# Mutations in a nanobody designed against a steroid delta-isomerase

The target is a steroid delta-isomerase from Propionibacteriales.

Target sequence: MPTRDQVEATVRQYVDAVGRQDLDATVALFAELARQEDPVGTPPNVGREAIRAFFTRANGVPFTTTLTGPLLVTGDHAAVHFTIEVDTGRAEPMVVRVIDLIRVDEDGLIADLRAVVDAG

Starting nanobody, numbered sequentially rather than by an antibody scheme: QVQLVESGGGLVQAGGSLKVSCAASGRTSKVYIMAWFRQAPGKEREFVSGINVLGNTNYADSVKGRFTISRDNTKNTVSLQMDSLKPEDTAVYYCAAGESYSAIGPDEGDYDYWGQGTQVTVSS

In silico complex, binder last:
């Protein structure tokens, strides 16, 4: 069982690495056979190679991330709320609101991630 | 109110390449998904490919590996690069756009705006 501190640290590192668009750091936080459904309702990316392909595409788009609510942890699960502001070259960015539901394994790596996304 | 205008259609020989583009204008701040659909003569309109504002993509199985969708958020354009074209790719290609940040897929109800289409013809 991961500790609460391990779960929290992994999730905070994930949001930070995504916001820095650091591909290697982001992928390294996932377990080898991790499942990522992002957003929910899309075919999941399974394994680091598929997850790397996902973030390679996302990192081709200029954006920033901001934590916008508490990080909630129960056992090995976490929920984190953040926004993504996509730079469109215009005065107002496009804003995407995300809650990631994350399970962390005994090694402190993300084993399951499901992104609930609203752009409303 | 969003208007979509397709361009780049034409006649190409089998094995060739073609790029179609779509420009969105009007109130584009809520255009979170864009997609291409196509309709061949005598057939139902079908999903080809879609992309969201963060670059997540989806492709119909029949075009996977041959077609590449891309999106420029600053110009509000979506493009479809079509390589290794076959006569069965002949169709009117329609640009579609939606305000939901949802799964990018074949459900036409997820797309709120539609272009008038551009003809792609692949000769054998």
């Amino acid at each position: 069982m991961p500790t609460r501190d391990q779960v929290e640290a992994t999730v905070r590192q994930y949001v930070d690495a995504v916001g820095r668009q650091d591909l290697d750091a982001t992928v390294a936080l996932f377990a080898e056979l991790a499942r990522q459904e992002d957003p929910v309702g899309t075919p999941p990316n399974v394994g680091r190679e598929a997850i790397r392909a996902f973030f390679t595409r996302a990192n081709g788009v200029p954006f920033t991330t901001t934590l916008t609510g508490p990080l909630l942890v129960t056992g090995d699960h976490a929920a984190v709320h953040f926004t993504i502001e996509v730079d469109t070259g215009r005065a107002e960015p496009m804003v995407v609101r995300v809650i990631d539901l994350i399970r962390v394994d005994e090694d402190g790596l993300i084993a399951d991630l499901r992104a609930v996304v609203d752009a409303g | 109110q969003v208007q979509l205008v397709e361009s780049g259609g034409g006649l190409v020989q089998a094995g060739g390449s073609l790029k179609v583009s779509c420009a969105a204008s009007g109130r584009t701040s809520k255009v979170y998904i864009m997609a291409w659909f196509r309709q061949a003569p005598g057939k139902e309109r079908e999903f080809v490919s879609g992309i969201n504002v963060l670059g997540n993509t989806n492709y119909a199985d029949s075009v996977k590996g041959r077609f590449t969708i891309s999106r420029d958020n600053t110009k509000n354009t979506v493009s479809l690069q079509m390589d290794s074209l076959k006569p069965e790719d002949t169709a009117v290609y329609y640009c579609a756009a939606g305000e939901s940040y949802s799964a990018i897929g074949p459900d036409e109800g997820d797309y709120d705006y539609w272009g008038q289409g551009t003809q792609v013809t692949v000769s054998s």

All structures and binding effects described here are computed, not measured.

## Step 1. Thr28Ala

Thr28Ala, in CDR1, is predicted to be harmful. The threonine only grazes target Arg90 and Met94, and with alanine the complex cannot be modelled reliably. A polar group may suit this spot near Arg90, but such faint contacts do not explain the loss.

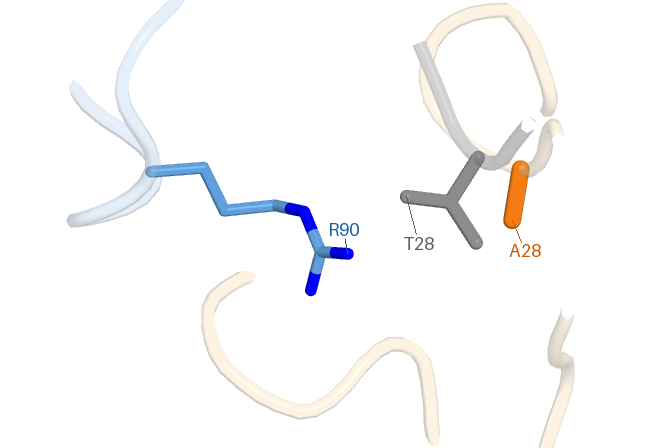
Thr28Ala beside target Arg90, with the old side chain in gray, the new one in orange and target residues in blue. Only one of the repeated predictions is pictured each time, with dashes for its possible hydrogen bonds; the text goes by what most predictions agree on, which may be fewer bonds.

## Step 2. Tyr101Arg

With Tyr101Arg in CDR3, computed binding goes down. The tyrosine lies against target Pro39, Val96, Val117 and Ala119, whereas the arginine variant has no dependable placement. This nonpolar patch may tolerate a positive charge poorly.

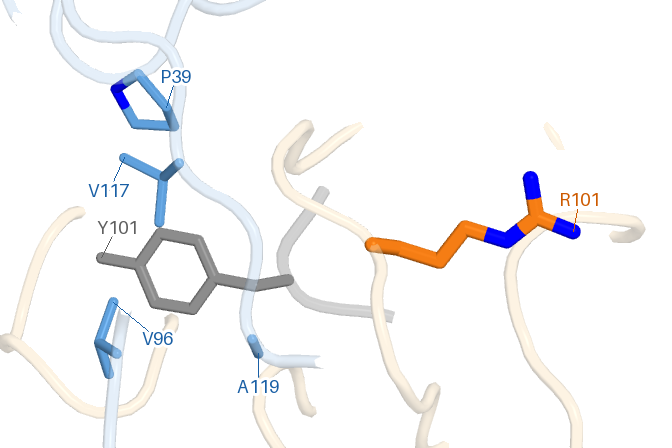
Tyr101Arg with target Pro39, Val96, Val117 and Ala119.

## Step 3. Val31Ile, Tyr32Thr and Tyr101Ser

Combining Val31Ile and Tyr32Thr in CDR1 with Tyr101Ser makes predicted affinity fall sharply. Val31 only brushes target Met94, but Tyr32 rests on Met94 and Ala119 and hydrogen-bonds to the Val95 backbone. Shrinking both tyrosines plausibly removes too much contact surface, although the variant's position is uncertain and no single mutation can be blamed.

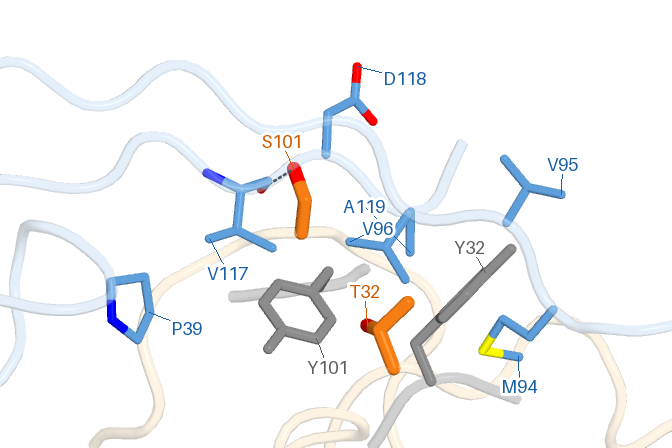
Tyr32Thr and Tyr101Ser with target Pro39, Met94, Val95, Val96, Val117 and Ala119.

## Step 4. Val53Ala and Tyr101Met

Val53Ala, in CDR2, together with Tyr101Met is predicted to be harmless, though no improvement. Ala53 keeps target Met94 but no longer reaches Val86. Met101 exchanges Pro39 for Asp118 and retains Val96, Val117 and Ala119, as suits a flexible, nonpolar side chain. New contacts elsewhere, including a hydrogen bond from binder Ser29 to target Glu92, may offset the losses. The starting design remains the current lead.

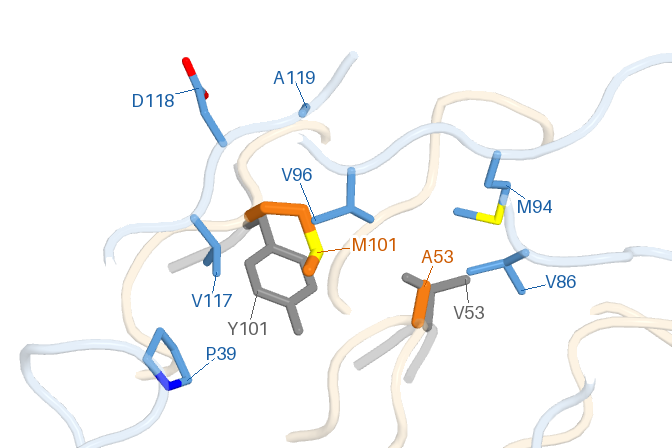
Val53Ala and Tyr101Met with target Pro39, Val86, Met94, Val96, Val117, Asp118 and Ala119.

## Step 5. Thr28Asp and Asn56Thr

Predicted affinity rises with Thr28Asp and the CDR2 mutation Asn56Thr, and this variant becomes the current lead. Asp28 stays peripheral, though its charge may complement target Arg90. Whereas Asn56 lies against target Phe54, Thr56 meets Pro39 and Thr42 and hydrogen-bonds to the Asp38 backbone.

Binder Gly55 and Thr57 now engage target Arg57, and binder Asn58 reaches Pro43. A better-seated CDR2 may outweigh the loss of the Tyr32 hydrogen bond and of Val53's contact with Val86, but neither mutation is tested alone.

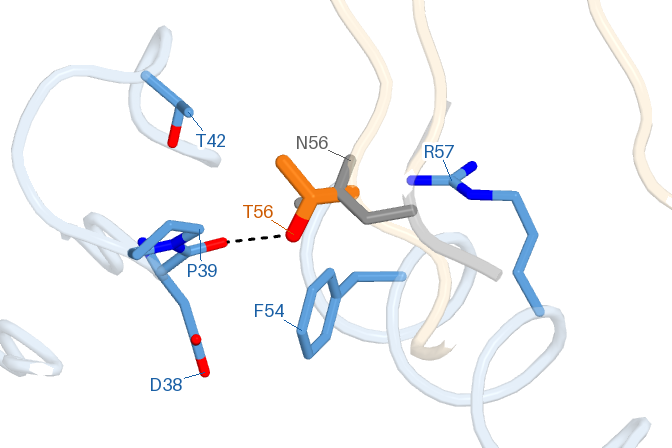
Asn56Thr with target Asp38, Pro39, Thr42, Phe54 and Arg57.

## Step 6. Tyr32Arg and Ala103Pro

Tyr32Arg, paired with Ala103Pro in CDR3, leaves computed binding about level, and the pair is not kept. Arg32 gives up target Ala119 but holds Met94 and hydrogen-bonds to the Val95 backbone, so a long side chain with a polar tip can apparently stand in for tyrosine. Pro103 sits against target Gly41, which alanine only skims.

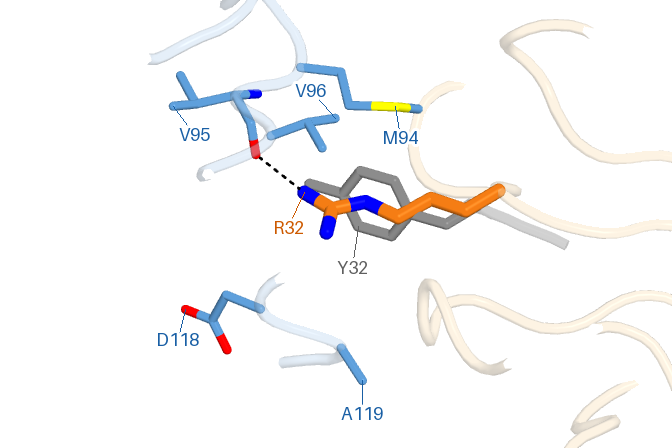
Tyr32Arg with target Met94, Val95, Val96 and Ala119.

## Step 7. Ser29Asp and Leu54Val

Ser29Asp in CDR1 with Leu54Val in CDR2 is predicted to be very harmful. In the current lead, the Ser29 backbone hydrogen-bonds to target Arg90, and Leu54 nestles among Phe63, Ile84, Val86 and Val96. The variant yields no trustworthy arrangement. Valine may be too short for this hydrophobic cluster, though the aspartate could also be responsible.

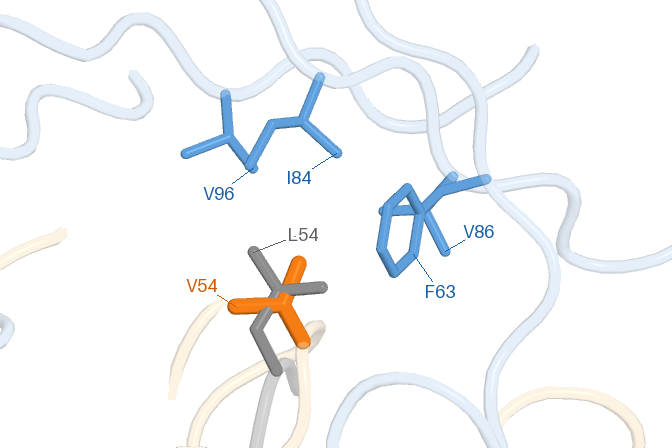
Leu54Val with target Phe63, Ile84, Val86 and Val96.

## Step 8. Tyr32Asn

Computed binding goes down with Tyr32Asn. Asparagine still touches target Met94 but not Ala119, and binder Leu54 loses its contact with Ile84. Given that arginine is tolerated in step 6, position 32 seems to need reach more than an aromatic ring.

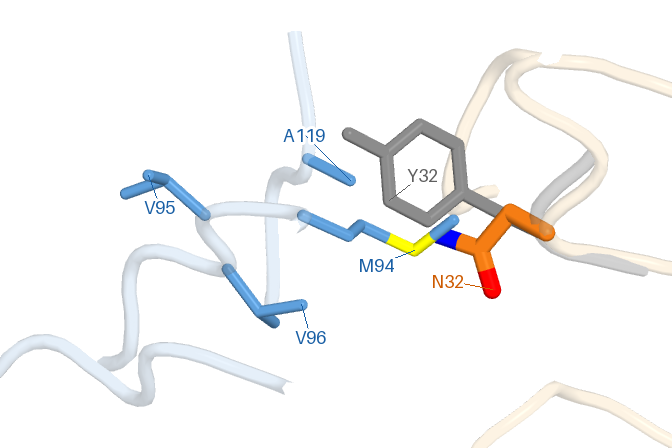
Tyr32Asn with target Met94, Val95, Val96 and Ala119.

## Step 9. Tyr101Asn

Tyr101Asn is predicted to be harmless but brings no gain, so tyrosine stays. The ring touches target Val117 and Ala119 in the current lead, while asparagine makes no lasting contact. The ring thus appears dispensable here, suggesting that step 2 reflects arginine itself or a greater reliance on Tyr101 in the starting design.

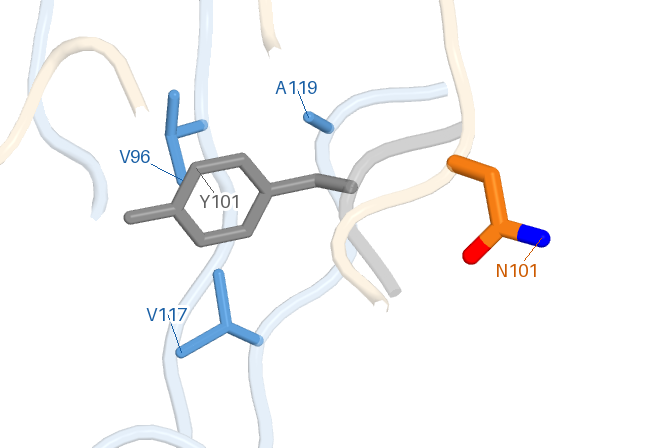
Tyr101Asn with target Val96, Val117 and Ala119.

## Step 10. Asn52Ser

The CDR2 mutation Asn52Ser is predicted to be helpful and is carried forward. Asparagine just reaches target Pro39, and serine has no stable contact at all. However, binder Tyr32 regains its hydrogen bond to the Val95 backbone and adds contact with Val96. The benefit is probably indirect, with the smaller residue letting the neighboring loops settle.

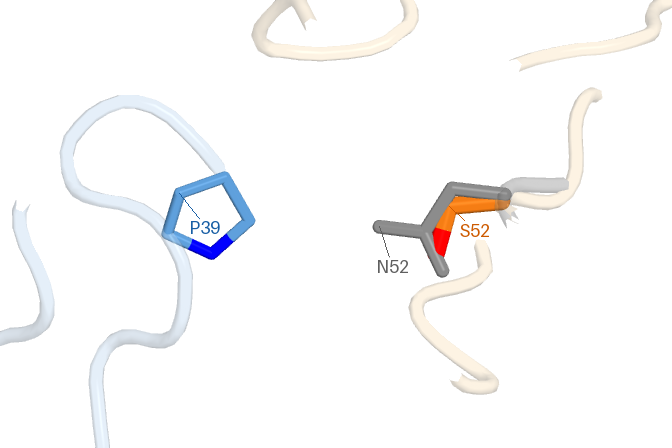
Asn52Ser beside target Pro39.

## Step 11. Lys30Asn, Val53Tyr and Ala103Asp

Predicted affinity falls steeply when Lys30Asn in CDR1 joins Val53Tyr and Ala103Asp. Lys30 and Val53 both lean on target Met94, and Ala103 on Gly41, but the variant cannot be placed with confidence. Crowding by tyrosine, loss of the long lysine and an added negative charge are all possible causes.

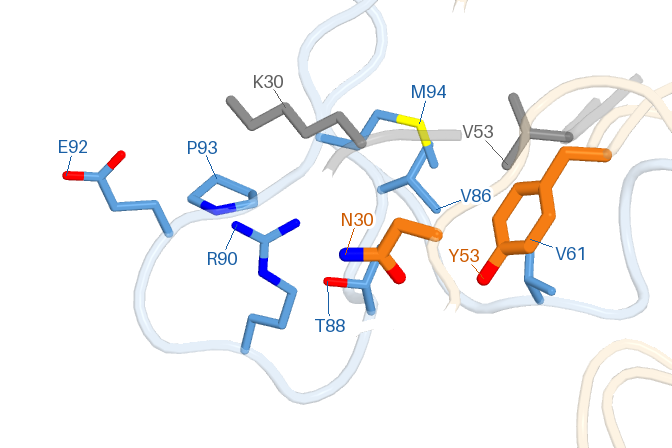
Lys30Asn and Val53Tyr with target Val86, Thr88, Arg90, Glu92 and Met94.

## Step 12. Gly55Arg, Tyr101His and Ala103Ser

Gly55Arg in CDR2, with Tyr101His and Ala103Ser, barely changes computed binding and is not adopted. Arg55 preserves the backbone hydrogen bond to target Arg57, extends along Arg57, Gly60 and Val61, and bonds to the Gly60 backbone. Binder framework residues Asn73 and Thr74 also engage target Thr88. Meanwhile, His101 and Ser103 disengage, and binder Tyr32 and Thr56 lose their hydrogen bonds, so gains and losses seem to cancel.

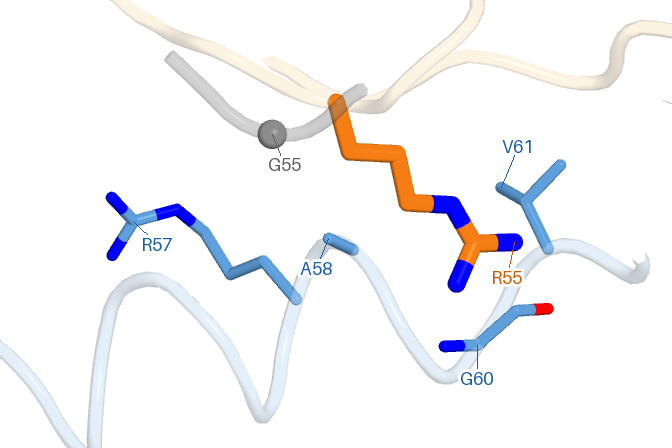
Gly55Arg with target Arg57, Ala58, Gly60 and Val61.

## Step 13. Gly55Trp

On its own, Gly55Trp is predicted to be very harmful. Tryptophan reaches target Val61, but the backbone hydrogen bond to Arg57 disappears. Binder Thr57 also leaves Arg57, and Thr56 loses Asp38 and Thr42. In this setting, the bulky ring appears to unseat CDR2.

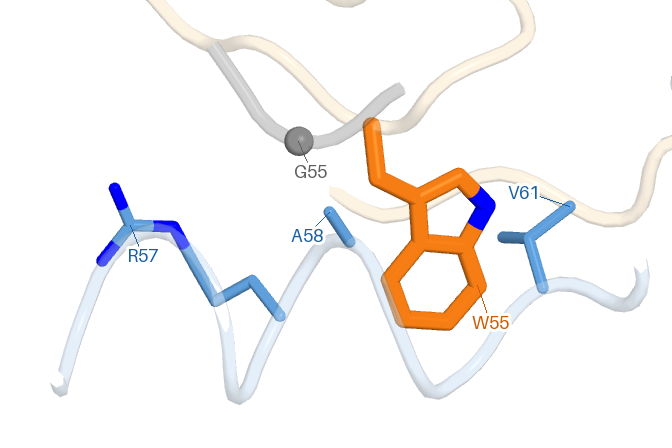
Gly55Trp with target Arg57, Ala58 and Val61.

## Step 14. Arg27Pro

Predicted affinity is essentially unchanged by Arg27Pro in CDR1, and the current lead stands. Both residues make only glancing contact with target Arg90, which is consistent with a permissive position at the rim.

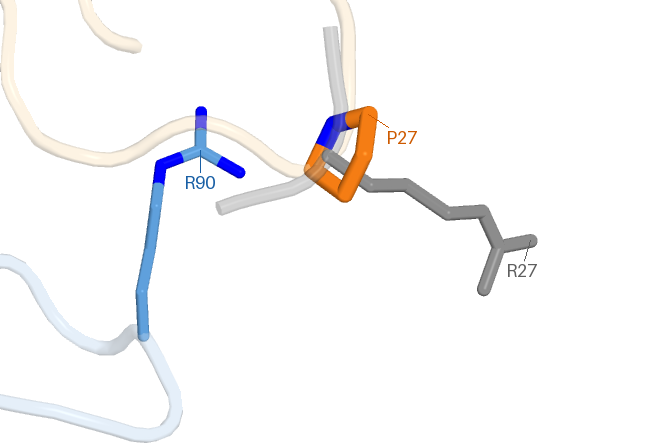
Arg27Pro beside target Arg90.

## Step 15. Gly55Trp, Ser100Arg and Asp107Ser

Computed binding goes up when Gly55Trp is combined with Ser100Arg and Asp107Ser in CDR3, and all three are kept. Trp55 now retains the backbone hydrogen bond to target Arg57 while lying against Arg57 and Val61. Binder Thr56 moves from Asp38, Pro39 and Thr42 to target Phe54, Val53 recovers Val86, and Tyr32 adds contact with Val95.

Ser100 only skims target Ala119, and Arg100, Asp107 and Ser107 make no consistent target contact. The comparison with step 13 shows that one or both CDR3 mutations matter, perhaps through loop shape or a more positive charge, but their contacts do not reveal how.

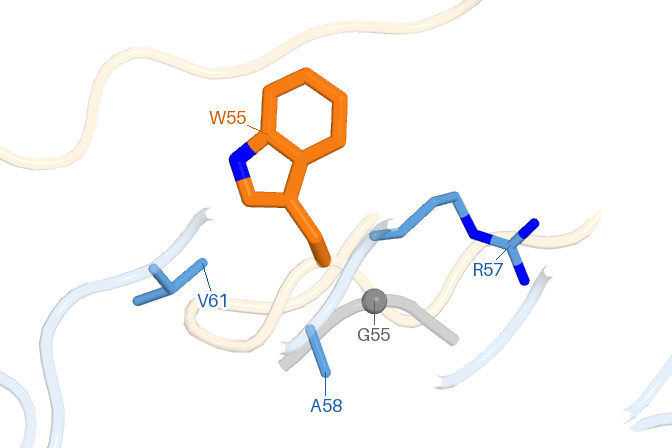
Gly55Trp with target Arg57, Ala58 and Val61.

## Final design

The best design comes from step 15 and carries Thr28Asp, Asn52Ser, Gly55Trp, Asn56Thr, Ser100Arg and Asp107Ser. Its predicted binding is far better than that of the start, and its interface is modelled with confidence.

Final sequence: QVQLVESGGGLVQAGGSLKVSCAASGRDSKVYIMAWFRQAPGKEREFVSGISVLWTTNYADSVKGRFTISRDNTKNTVSLQMDSLKPEDTAVYYCAAGERYSAIGPSEGDYDYWGQGTQVTVSS

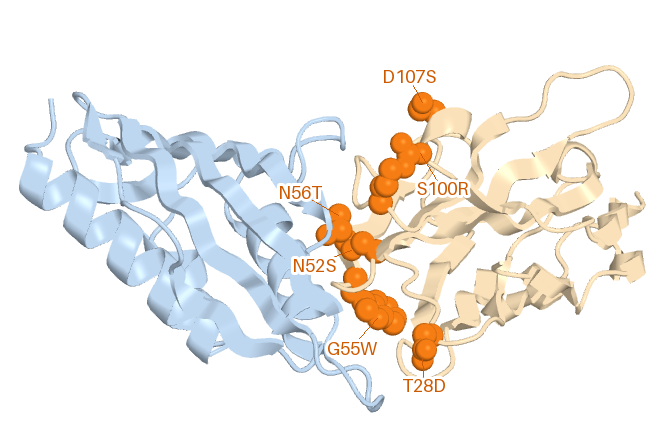
The final complex, with the target in pale blue, the binder in pale orange and side chains that differ from the start as orange spheres.

## What the predictions favor

The predictions favor hydrophobic coverage of the target's strands. Binder Leu54 fills the cluster of Phe63, Ile84, Val86 and Val96, and a compact nonpolar residue at 53 covers Met94. Position 32 suits a long side chain, such as tyrosine, that spans Met94 and bonds to the Val95 backbone.

Polar contacts surround this core: binder Lys30 forms a salt bridge with target Glu92, Asn73 and Thr74 hold Thr88 and Arg90, and residues 55 and 57 bond to Arg57. Serine is preferred at 52, as are Asp28 and Thr56 as a pair. Trp55 is favored only alongside the CDR3 mutations, and position 101 accepts several uncharged residues.

The models argue against Ala28, Arg101, a short residue at 32 and Gly55Trp alone. Val54 and Tyr53 are also suspect, although each appears only in combination with other mutations.